Design review of a minibinder against a ChsH2 C-terminal OB-fold domain-containing protein

The target was a ChsH2 C-terminal OB-fold domain-containing protein from Alphaproteobacteria, possibly just one domain of it. Its site combined a hydrophobic strand surface (L82, F84, M94), a proline-rich loop (P40 to P43) and a short helix (L46, L49, L50), with charged residues nearby. All structures and binding outcomes here were computed by a model, and none was measured.

Target sequence: MPNETGDINKSESNFWRQDETGAAHLMAAFDLRSGNYHFPIPPSSLANLLKLEERELSTNGILYSYTVLHPHKKSSKPPFTLVFVDFPEGVRLMGRLQVPEGEHPIIGSELETIIEVSAEGVSDYVFRPVLKEPK

The starting design was an 84-residue binder with three helices: DDDDDEALLLYWKMGHFPYRLLRILFAEDDGDDDDDEFVRISKRFNKKFNELIKLFKKAKSPKEKRAIYEQFREELIKFIDDDD

Structure prediction before any mutation:
């Protein structure tokens, strides 16, 4: 039975769009009056009231700050890294950072947006470091 | 006017931010409830959020509302780093 929402890998009411390479664009609200971007896009009724338009953010941003959340000693869960990322459009937003094995987060480094699928099959956006070819 | 519109947008962003955080935390926690830390983080975050949203609603000026929004953002970073 075909279903318009059959792609479970696109979580959360299309807060992002993904191509087949795995690259993703977070979807922002653009305020025509101020020229500012906001994340996330509010529901349509509020967006219309506030005169906001949908726009794609760049795929890459800059690591602004991070914290590593350590599970309790008894937990089998690995620690994970929560970040704030600054996008060129002037939006700072939160997400999780994939930290490559043997590496640590580097404030000011470039991150790219990708989509990750959890063990339970839930898709969500996440950030990862861009290759070390600077600029 | 435009200040009232800004306040609505900030309010929406404040309300969505805790939901987003919890989704991230519980996407990593696949239902194994022996990890109390994520549940504690979410409960303490909700308490802090409710305090700040009350202050936001109480504030009368756009400058105060913006300041409370920025405080909210700073407290999120700090609160997430605080595991107790």
């Amino acid at each position: 039975m075909p279903n318009e929402t059959g792609d479970i890998n696109k979580s959360e009411s299309n807060f992002w769009r993904q191509d087949e390479t795995g690259a993703a664009h977070l979807m922002a609200a653009f305020d025509l009056r101020s020229g500012n971007y906001h994340f996330p896009i509010p529901p349509s009724s509020l967006a219309n009231l506030l005169k906001l338009e949908e726009r794609e953010l760049s795929t890459n941003g800059i690591l602004y700050s991070y914290t590593v959340l350590h599970p309790h000693k008894k937990s089998s869960k690995p620690p994970f890294t929560l970040v704030f990322v600054d996008f060129p459009e002037g939006v700072r937003l939160m997400g999780r950072l994939q930290v490559p094995e043997g590496e640590h987060p580097i404030i000011g480094s470039e991150l790219e947006t990708i989509i990750e699928v959890s063990a339970e099959g839930v898709s969500d956006y996440v950030f990862r470091p861009v290759l070390k070819e600077p600029k | 006017d435009d200040d009232d519109d800004e306040a609505l947008l900030l309010y929406w962003k404040m309300g969505h931010f805790p939901y987003r955080l919890l989704r991230i935390l519980f996407a990593e926690d696949d239902g194994d409830d022996d990890d109390d830390e994520f549940v504690r983080i979410s409960k303490r975050f909700n308490k802090k959020f409710n305090e700040l949203i009350k202050l936001f609603k109480k504030a009368k000026s756009p400058k105060e509302k913006r300041a409370i929004y920025e405080q909210f953002r700073e407290e999120l970073i700090k609160f997430i780093d605080d595991d107790d």

The first step replaced D with N at position 84, the binder's C-terminus, which had no steady target contact. The predicted verdict was a gain, and the replacement was kept. N84 only grazed target T67 and V68, so the contacts explained little, though shedding a charge may have helped.

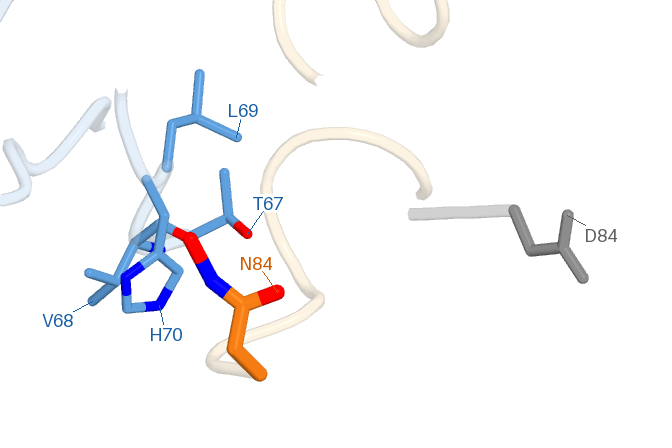
D to N at position 84 near target T67, V68, L69 and H70, with the old binder laid onto the new pose, the old side chain gray, the new one orange and target residues blue. Throughout, dashed lines are the polar contacts of just the one model drawn; the text follows the consensus of the predictions, so the two can differ.

The next step combined W to F at position 12 with I to L at position 80. W12 had lain along target P40 to P43, hydrogen bonding to the P40 backbone. I80 had formed backbone hydrogen bonds with target Y66 and T67 and touched L82, V83, F84 and M94. Together the replacements pushed predicted binding sharply downward. The model could not place the variant reliably, and either replacement could have been responsible.

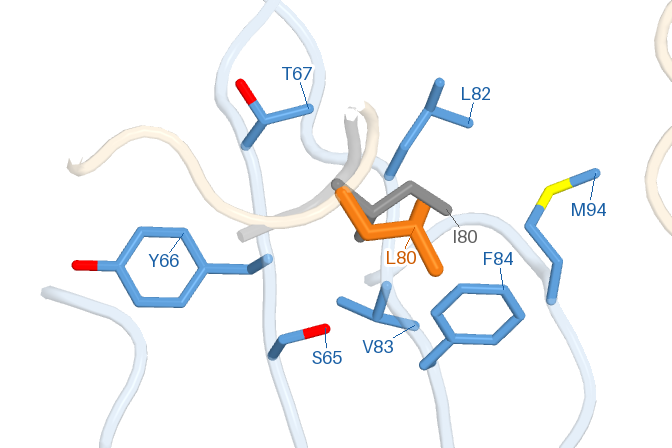
I to L at position 80 near target Y66, T67, L82, F84 and M94, with the variant laid onto the earlier pose.

Another step made D to I at position 2, D to L at 5, R to S at 23 and I to L at 80. Both aspartates had formed salt bridges with target R33, R23 had brushed target V122 and D124, and I80 had sat against the strands. Predicted engagement fell far below the best design so far. No dependable pose emerged. Losing both salt bridges or altering the branching at 80 were plausible, unseparated causes.

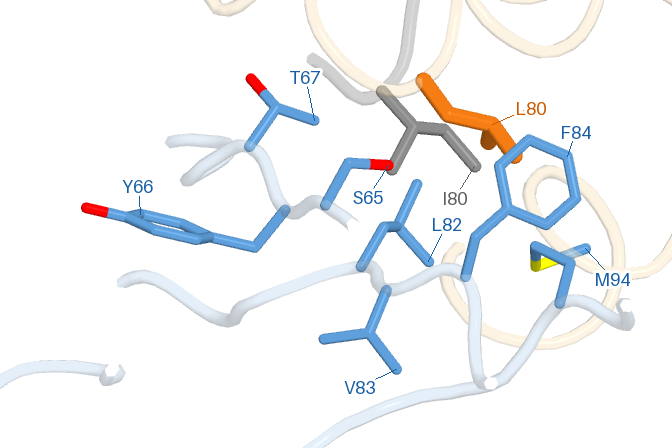
I to L at position 80 near target S65 to T67 and L82 to F84, with the variant laid onto the earlier pose.

Then came L to A at position 8 and R to K at 73. L8 had touched target L46, and R73 had stood near the similarly charged target R92. The pair helped predicted binding and was carried forward. A8 still reached L46, K73 had no steady contact, and binder L9 and F17 gained target P42 and F84, respectively. Less crowding or less repulsion may have outweighed the contacts lost at binder E28 and I80.

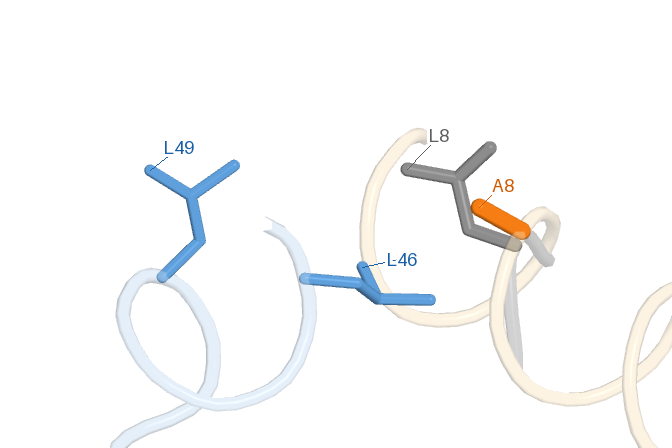
L to A at position 8 beside target L46 and L49.

K to G at position 13 was paired with I to T at 80. K13 had hydrogen bonded to target H38, and I80 to T67 through the backbone. The variant was predicted to be a far worse binder, and its placement was uncertain. Glycine can loosen a helix and threonine offers less hydrophobic surface, so either might have contributed.

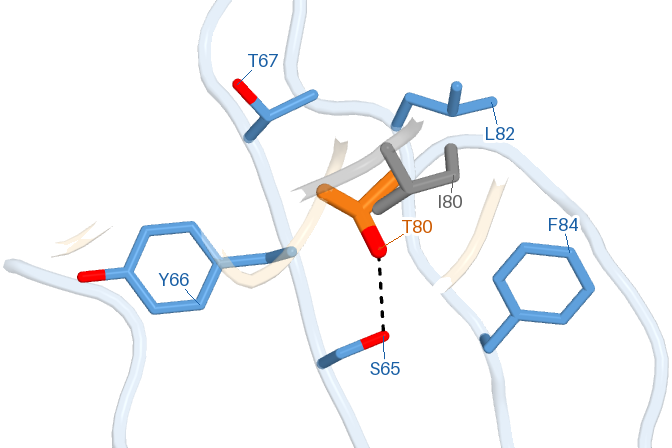
I to T at position 80 near target S65, Y66, T67, L82 and F84.

W to Y at position 12 was tried alone. The tryptophan had rested on target P40, P42 and P43. With tyrosine, predicted association was strongly disfavored, and no trustworthy pose was found. Prolines stack well against aromatic faces, and one ring probably could not cover this loop as the broader indole had.

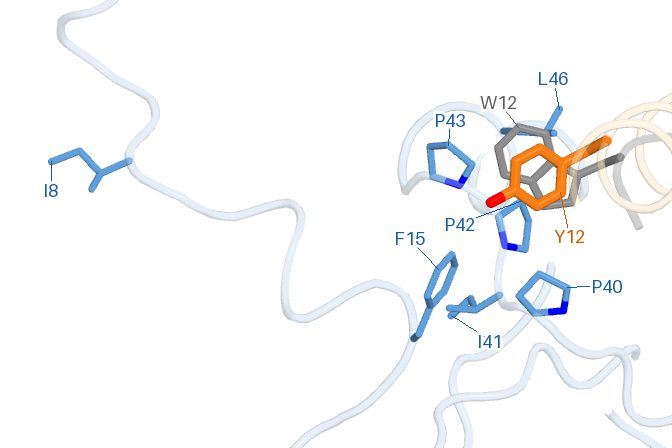
W to Y at position 12 beside target F15, P40 to P43 and L46.

The following step joined D to L at position 5 with D to M at 29. D5 had lain against target L49 and L50, while D29 had skimmed target E120. The computed verdict was a gain, and both stayed. L5 met the same leucines and M29 reached target P71 and F80, though binder F38 lost those two. Hydrophobic side chains probably suited both surfaces better than carboxylates.

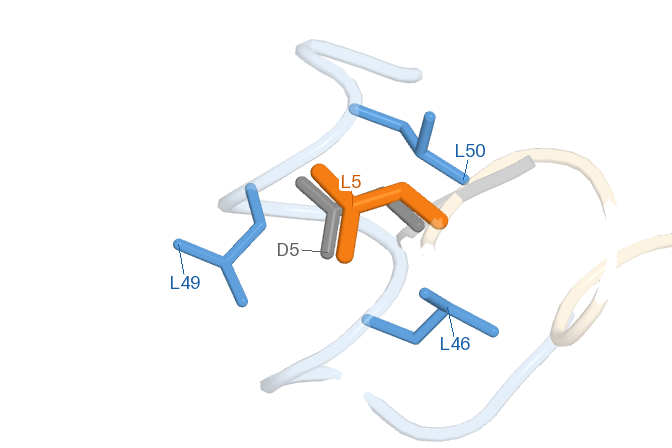
D to L at position 5 beside target L46, L49 and L50.

Next were L to V at position 25 and E to D at 37. L25 had leaned on target F80, and E37 had lightly touched target H70 to H72. The pair moved predicted binding downward. D37 met target P71 and hydrogen bonded to the H72 backbone, but V25 scarcely reached L69 and F80. Thinner cover on F80 was a possible, unisolated cause.

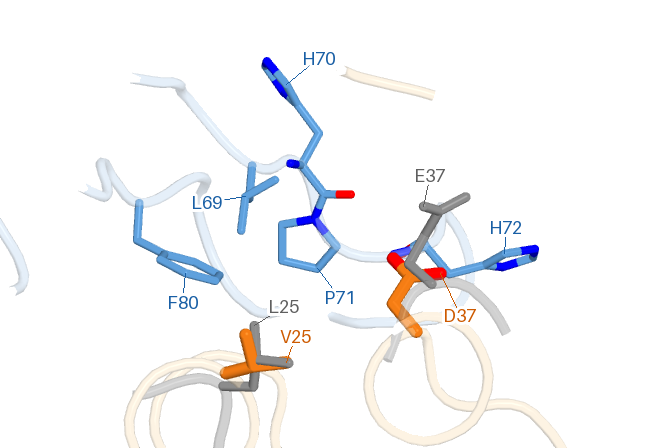
E to D at position 37 and L to V at 25 near target L69 to H72 and F80.

K to D at position 57 altered a second-helix residue with no steady target contact. Predicted engagement was comparable to the best design so far, which stood. D57 also made no lasting contact, presumably leaving the charge reversal too remote to matter.

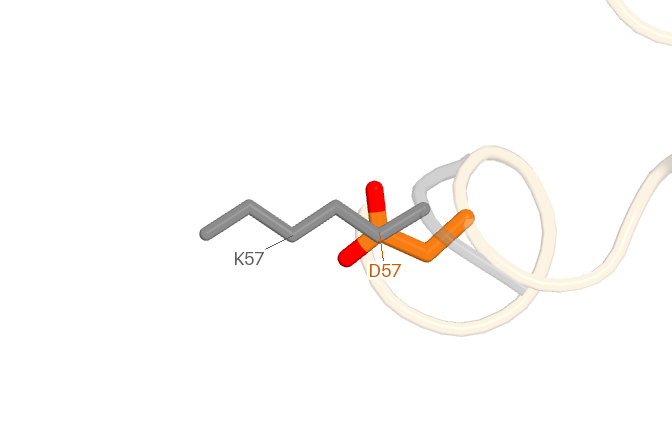
K to D at position 57, with no target residue close enough to draw.

At position 81, D to S replaced a residue that had hydrogen bonded to target T67. This helped predicted binding and was adopted. S81 only brushed target S65 and Y66, but binder I80 regained a backbone hydrogen bond with Y66 and contact with L82 and V83. Removing the carboxylate may have let this segment settle against the strands.

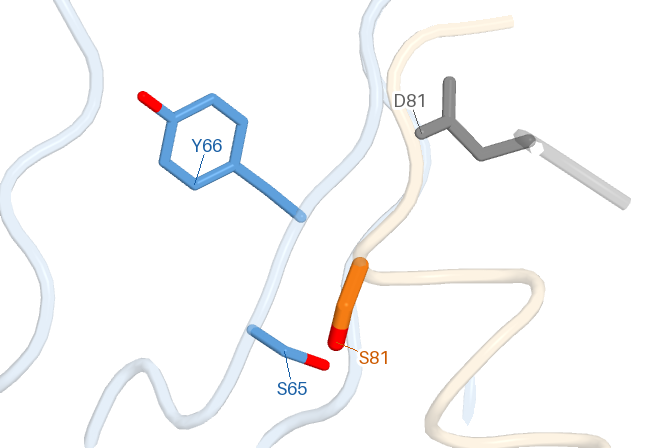
D to S at position 81 near target S65 and Y66, with the old binder laid onto the new pose.

E to L at position 37 changed a residue resting on target P71. The variant was predicted to bind about as well as the best design so far and was not kept. L37 added target L69 and F80, but binder A27 lost its backbone hydrogen bond to target K77, perhaps offsetting them.

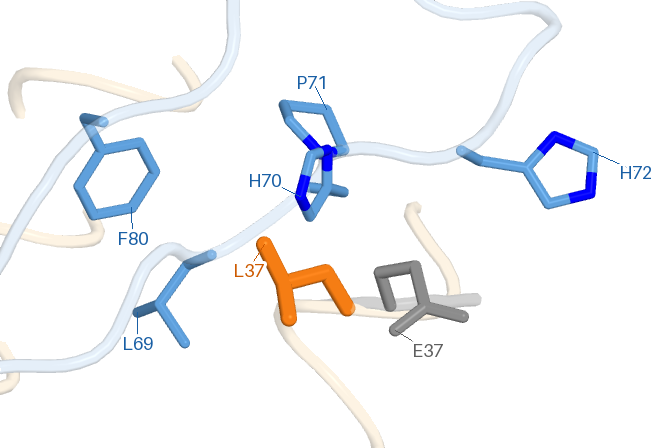
E to L at position 37 near target L69 to H72 and F80.

L to F at position 5 enlarged the residue facing target L49 and L50. Predicted association was on par with the best design so far, so leucine remained. F5 touched the same pair, suggesting that extra bulk added nothing.

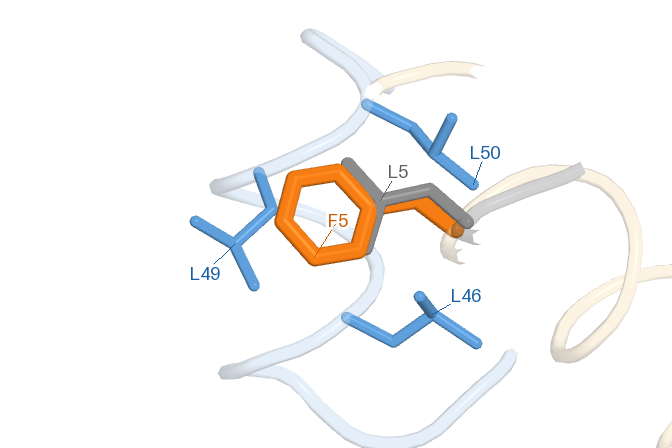
L to F at position 5 beside target L46, L49 and L50.

One step combined K to E at position 13, F to L at 17, I to M at 77 and S to H at 81. On the target, K13 had hydrogen bonded to H38, F17 had covered F84 and M94, I77 had touched Y64 and F84, and S81 had grazed S65 and Y66. The predicted verdict was a gain, and all four went forward.

E13 and L17 kept their predecessors' partners. M77 spread across target S65 to T67 and L82 to F84, while H81 hydrogen bonded to T67 and touched L69. Binder E6 gained a salt bridge with target R33, though near D31, and binder I80 lost its hold on Y66 and L82. Flexible methionine may have fitted the strands better, but no replacement was isolated.

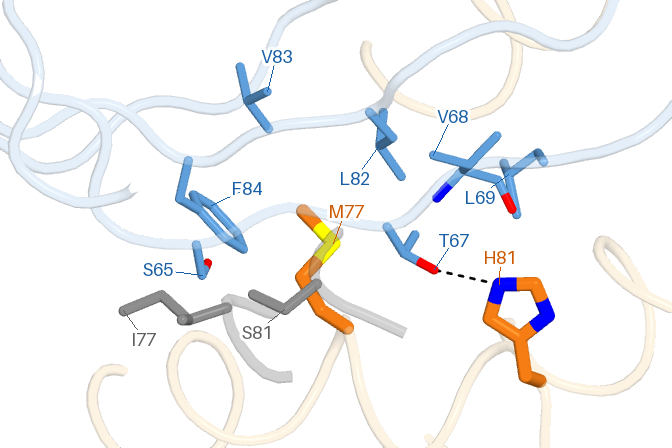
I to M at position 77 and S to H at 81 near target S65, T67, L69 and L82 to F84, with the old binder laid onto the new pose.

A to D at position 27 changed a residue whose backbone had hydrogen bonded to target K77. Predicted binding basically went nowhere, and alanine stayed. D27 kept that bond, which needed no particular side chain, and its closeness to the acidic target D124 apparently cost little.

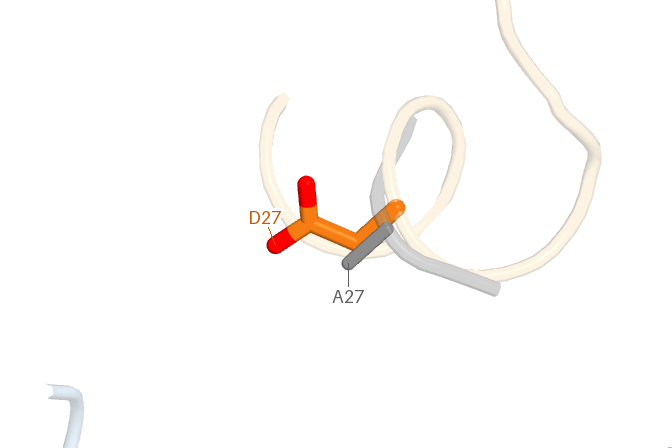
A to D at position 27, with no target residue close enough to draw.

W to F at position 12 was then combined with I to L at 24. W12 had covered target P40 to P43 and hydrogen bonded to the I41 backbone, while I24 had touched target F80, L82 and G95. Predicted engagement was greatly reduced. F12 still met the loop but lacked the hydrogen bond, and L24 retained only G95. Both losses could have mattered, and the tyrosine result also suggested a preference for tryptophan.

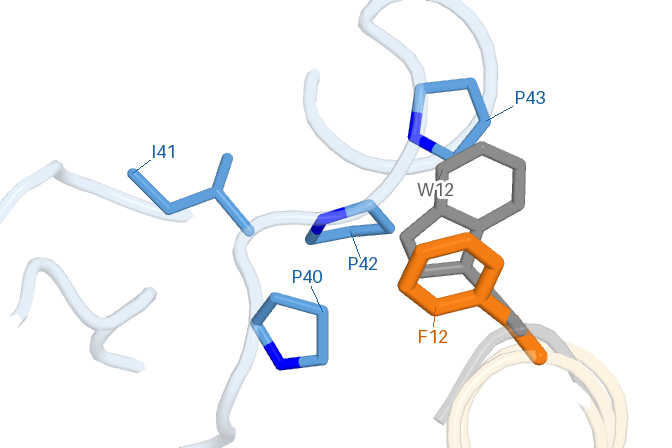
W to F at position 12 against target P40 to P43.

E to G at position 28 accompanied E to D at 37. E28 had touched target F80 and formed a salt bridge with R96, and E37 had met target P71 and H72. The pair badly hurt predicted binding. G28 merely skimmed target K77, while D37 hydrogen bonded to the H72 backbone. The lost salt bridge was a likely cause, although D37 had now appeared in two weaker variants.

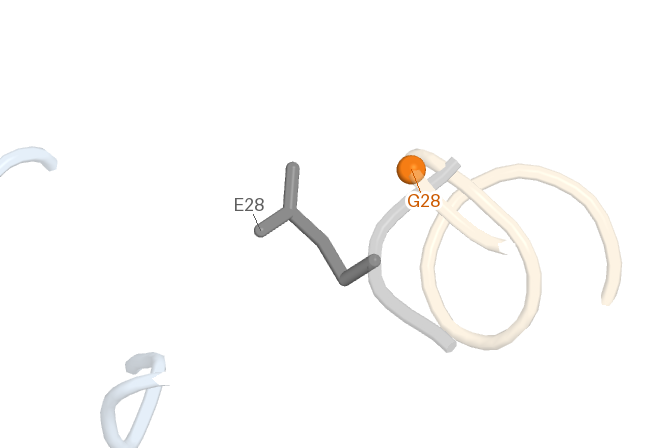
E to G at position 28, with the old binder laid onto the new pose and no target residue close enough to draw.

L to N at position 17 came with D to S at 36. L17 had covered target F84 and M94, whereas D36 had only brushed target H72. The variant was predicted to be a much worse binder. S36 still brushed H72, but N17 had no steady contact, and binder E6, K73 and M77 each lost an interaction. A polar amide facing a hydrophobic patch was the likelier cause.

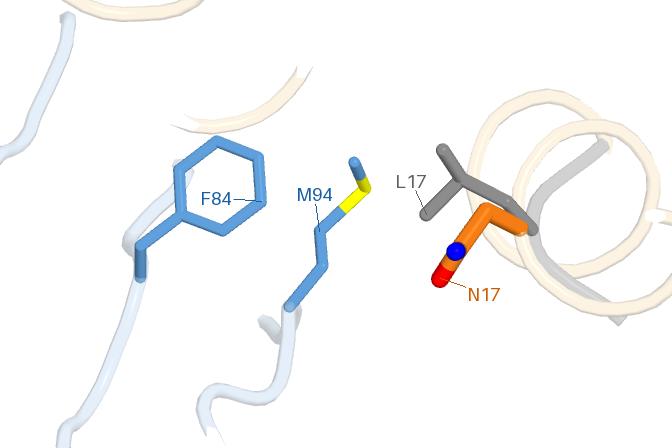
L to N at position 17 near target F84 and M94.

S to K at position 42 was tried with K to Q at 73. S42 had no steady contact, while K73 had touched target F84 and hydrogen bonded to the R92 backbone. Predicted association was level with the best design so far, and neither was retained. K42 made no lasting contact and Q73 lay against F84 and R92, suggesting that a positive charge at 73 was dispensable.

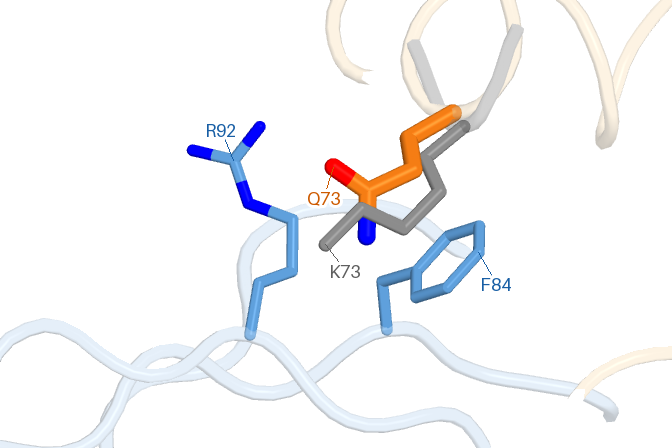
K to Q at position 73 beside target F84 and R92.

The overall best design came from the step that introduced M77, and was predicted to bind far better than the start, with a confidently modelled interface. It carried the replacements L5, A8, E13, L17, M29, K73, M77, H81 and N84.

Final sequence: DDDDLEAALLYWEMGHLPYRLLRILFAEMDGDDDDDEFVRISKRFNKKFNELIKLFKKAKSPKEKRAIYEQFKEELMKFIHDDN

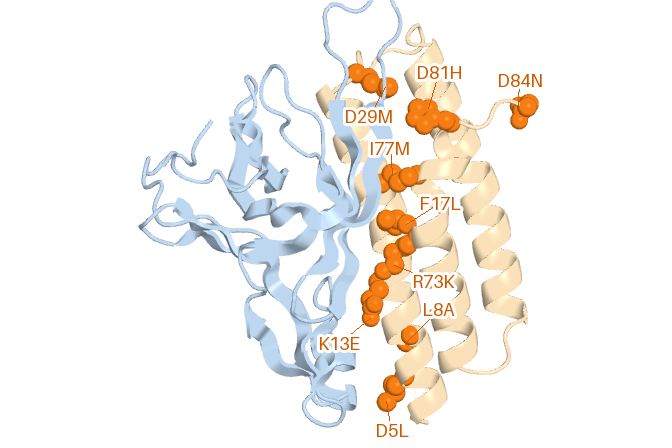
The final complex, with the target pale blue, the binder pale orange and side chains differing from the start as orange spheres.

The predictions favored tryptophan at binder position 12, over target P40 to P43, and this was the clearest requirement. They also favored hydrophobic side chains along the first helix: L or F at 5 and L at 9 against the target's leucines, L or F at 17 over F84 and M94, and L21, I24 and L25 around F80 and L82. Binder M29 and M77 extended that cover, though both arrived with other replacements.

In the modelled polar contacts, binder D2 and E6 faced target R33, R20 and R23 faced D124, and E28 faced R96, while either K or E at 13 hydrogen bonded to H38. At 81, the predictions favored S or H over aspartate. They argued against a smaller aromatic at 12 and, less firmly because replacements were combined, against a polar residue at 17, glycine at 13 or 28, aspartate at 37, and disturbing I24, L25 or I80.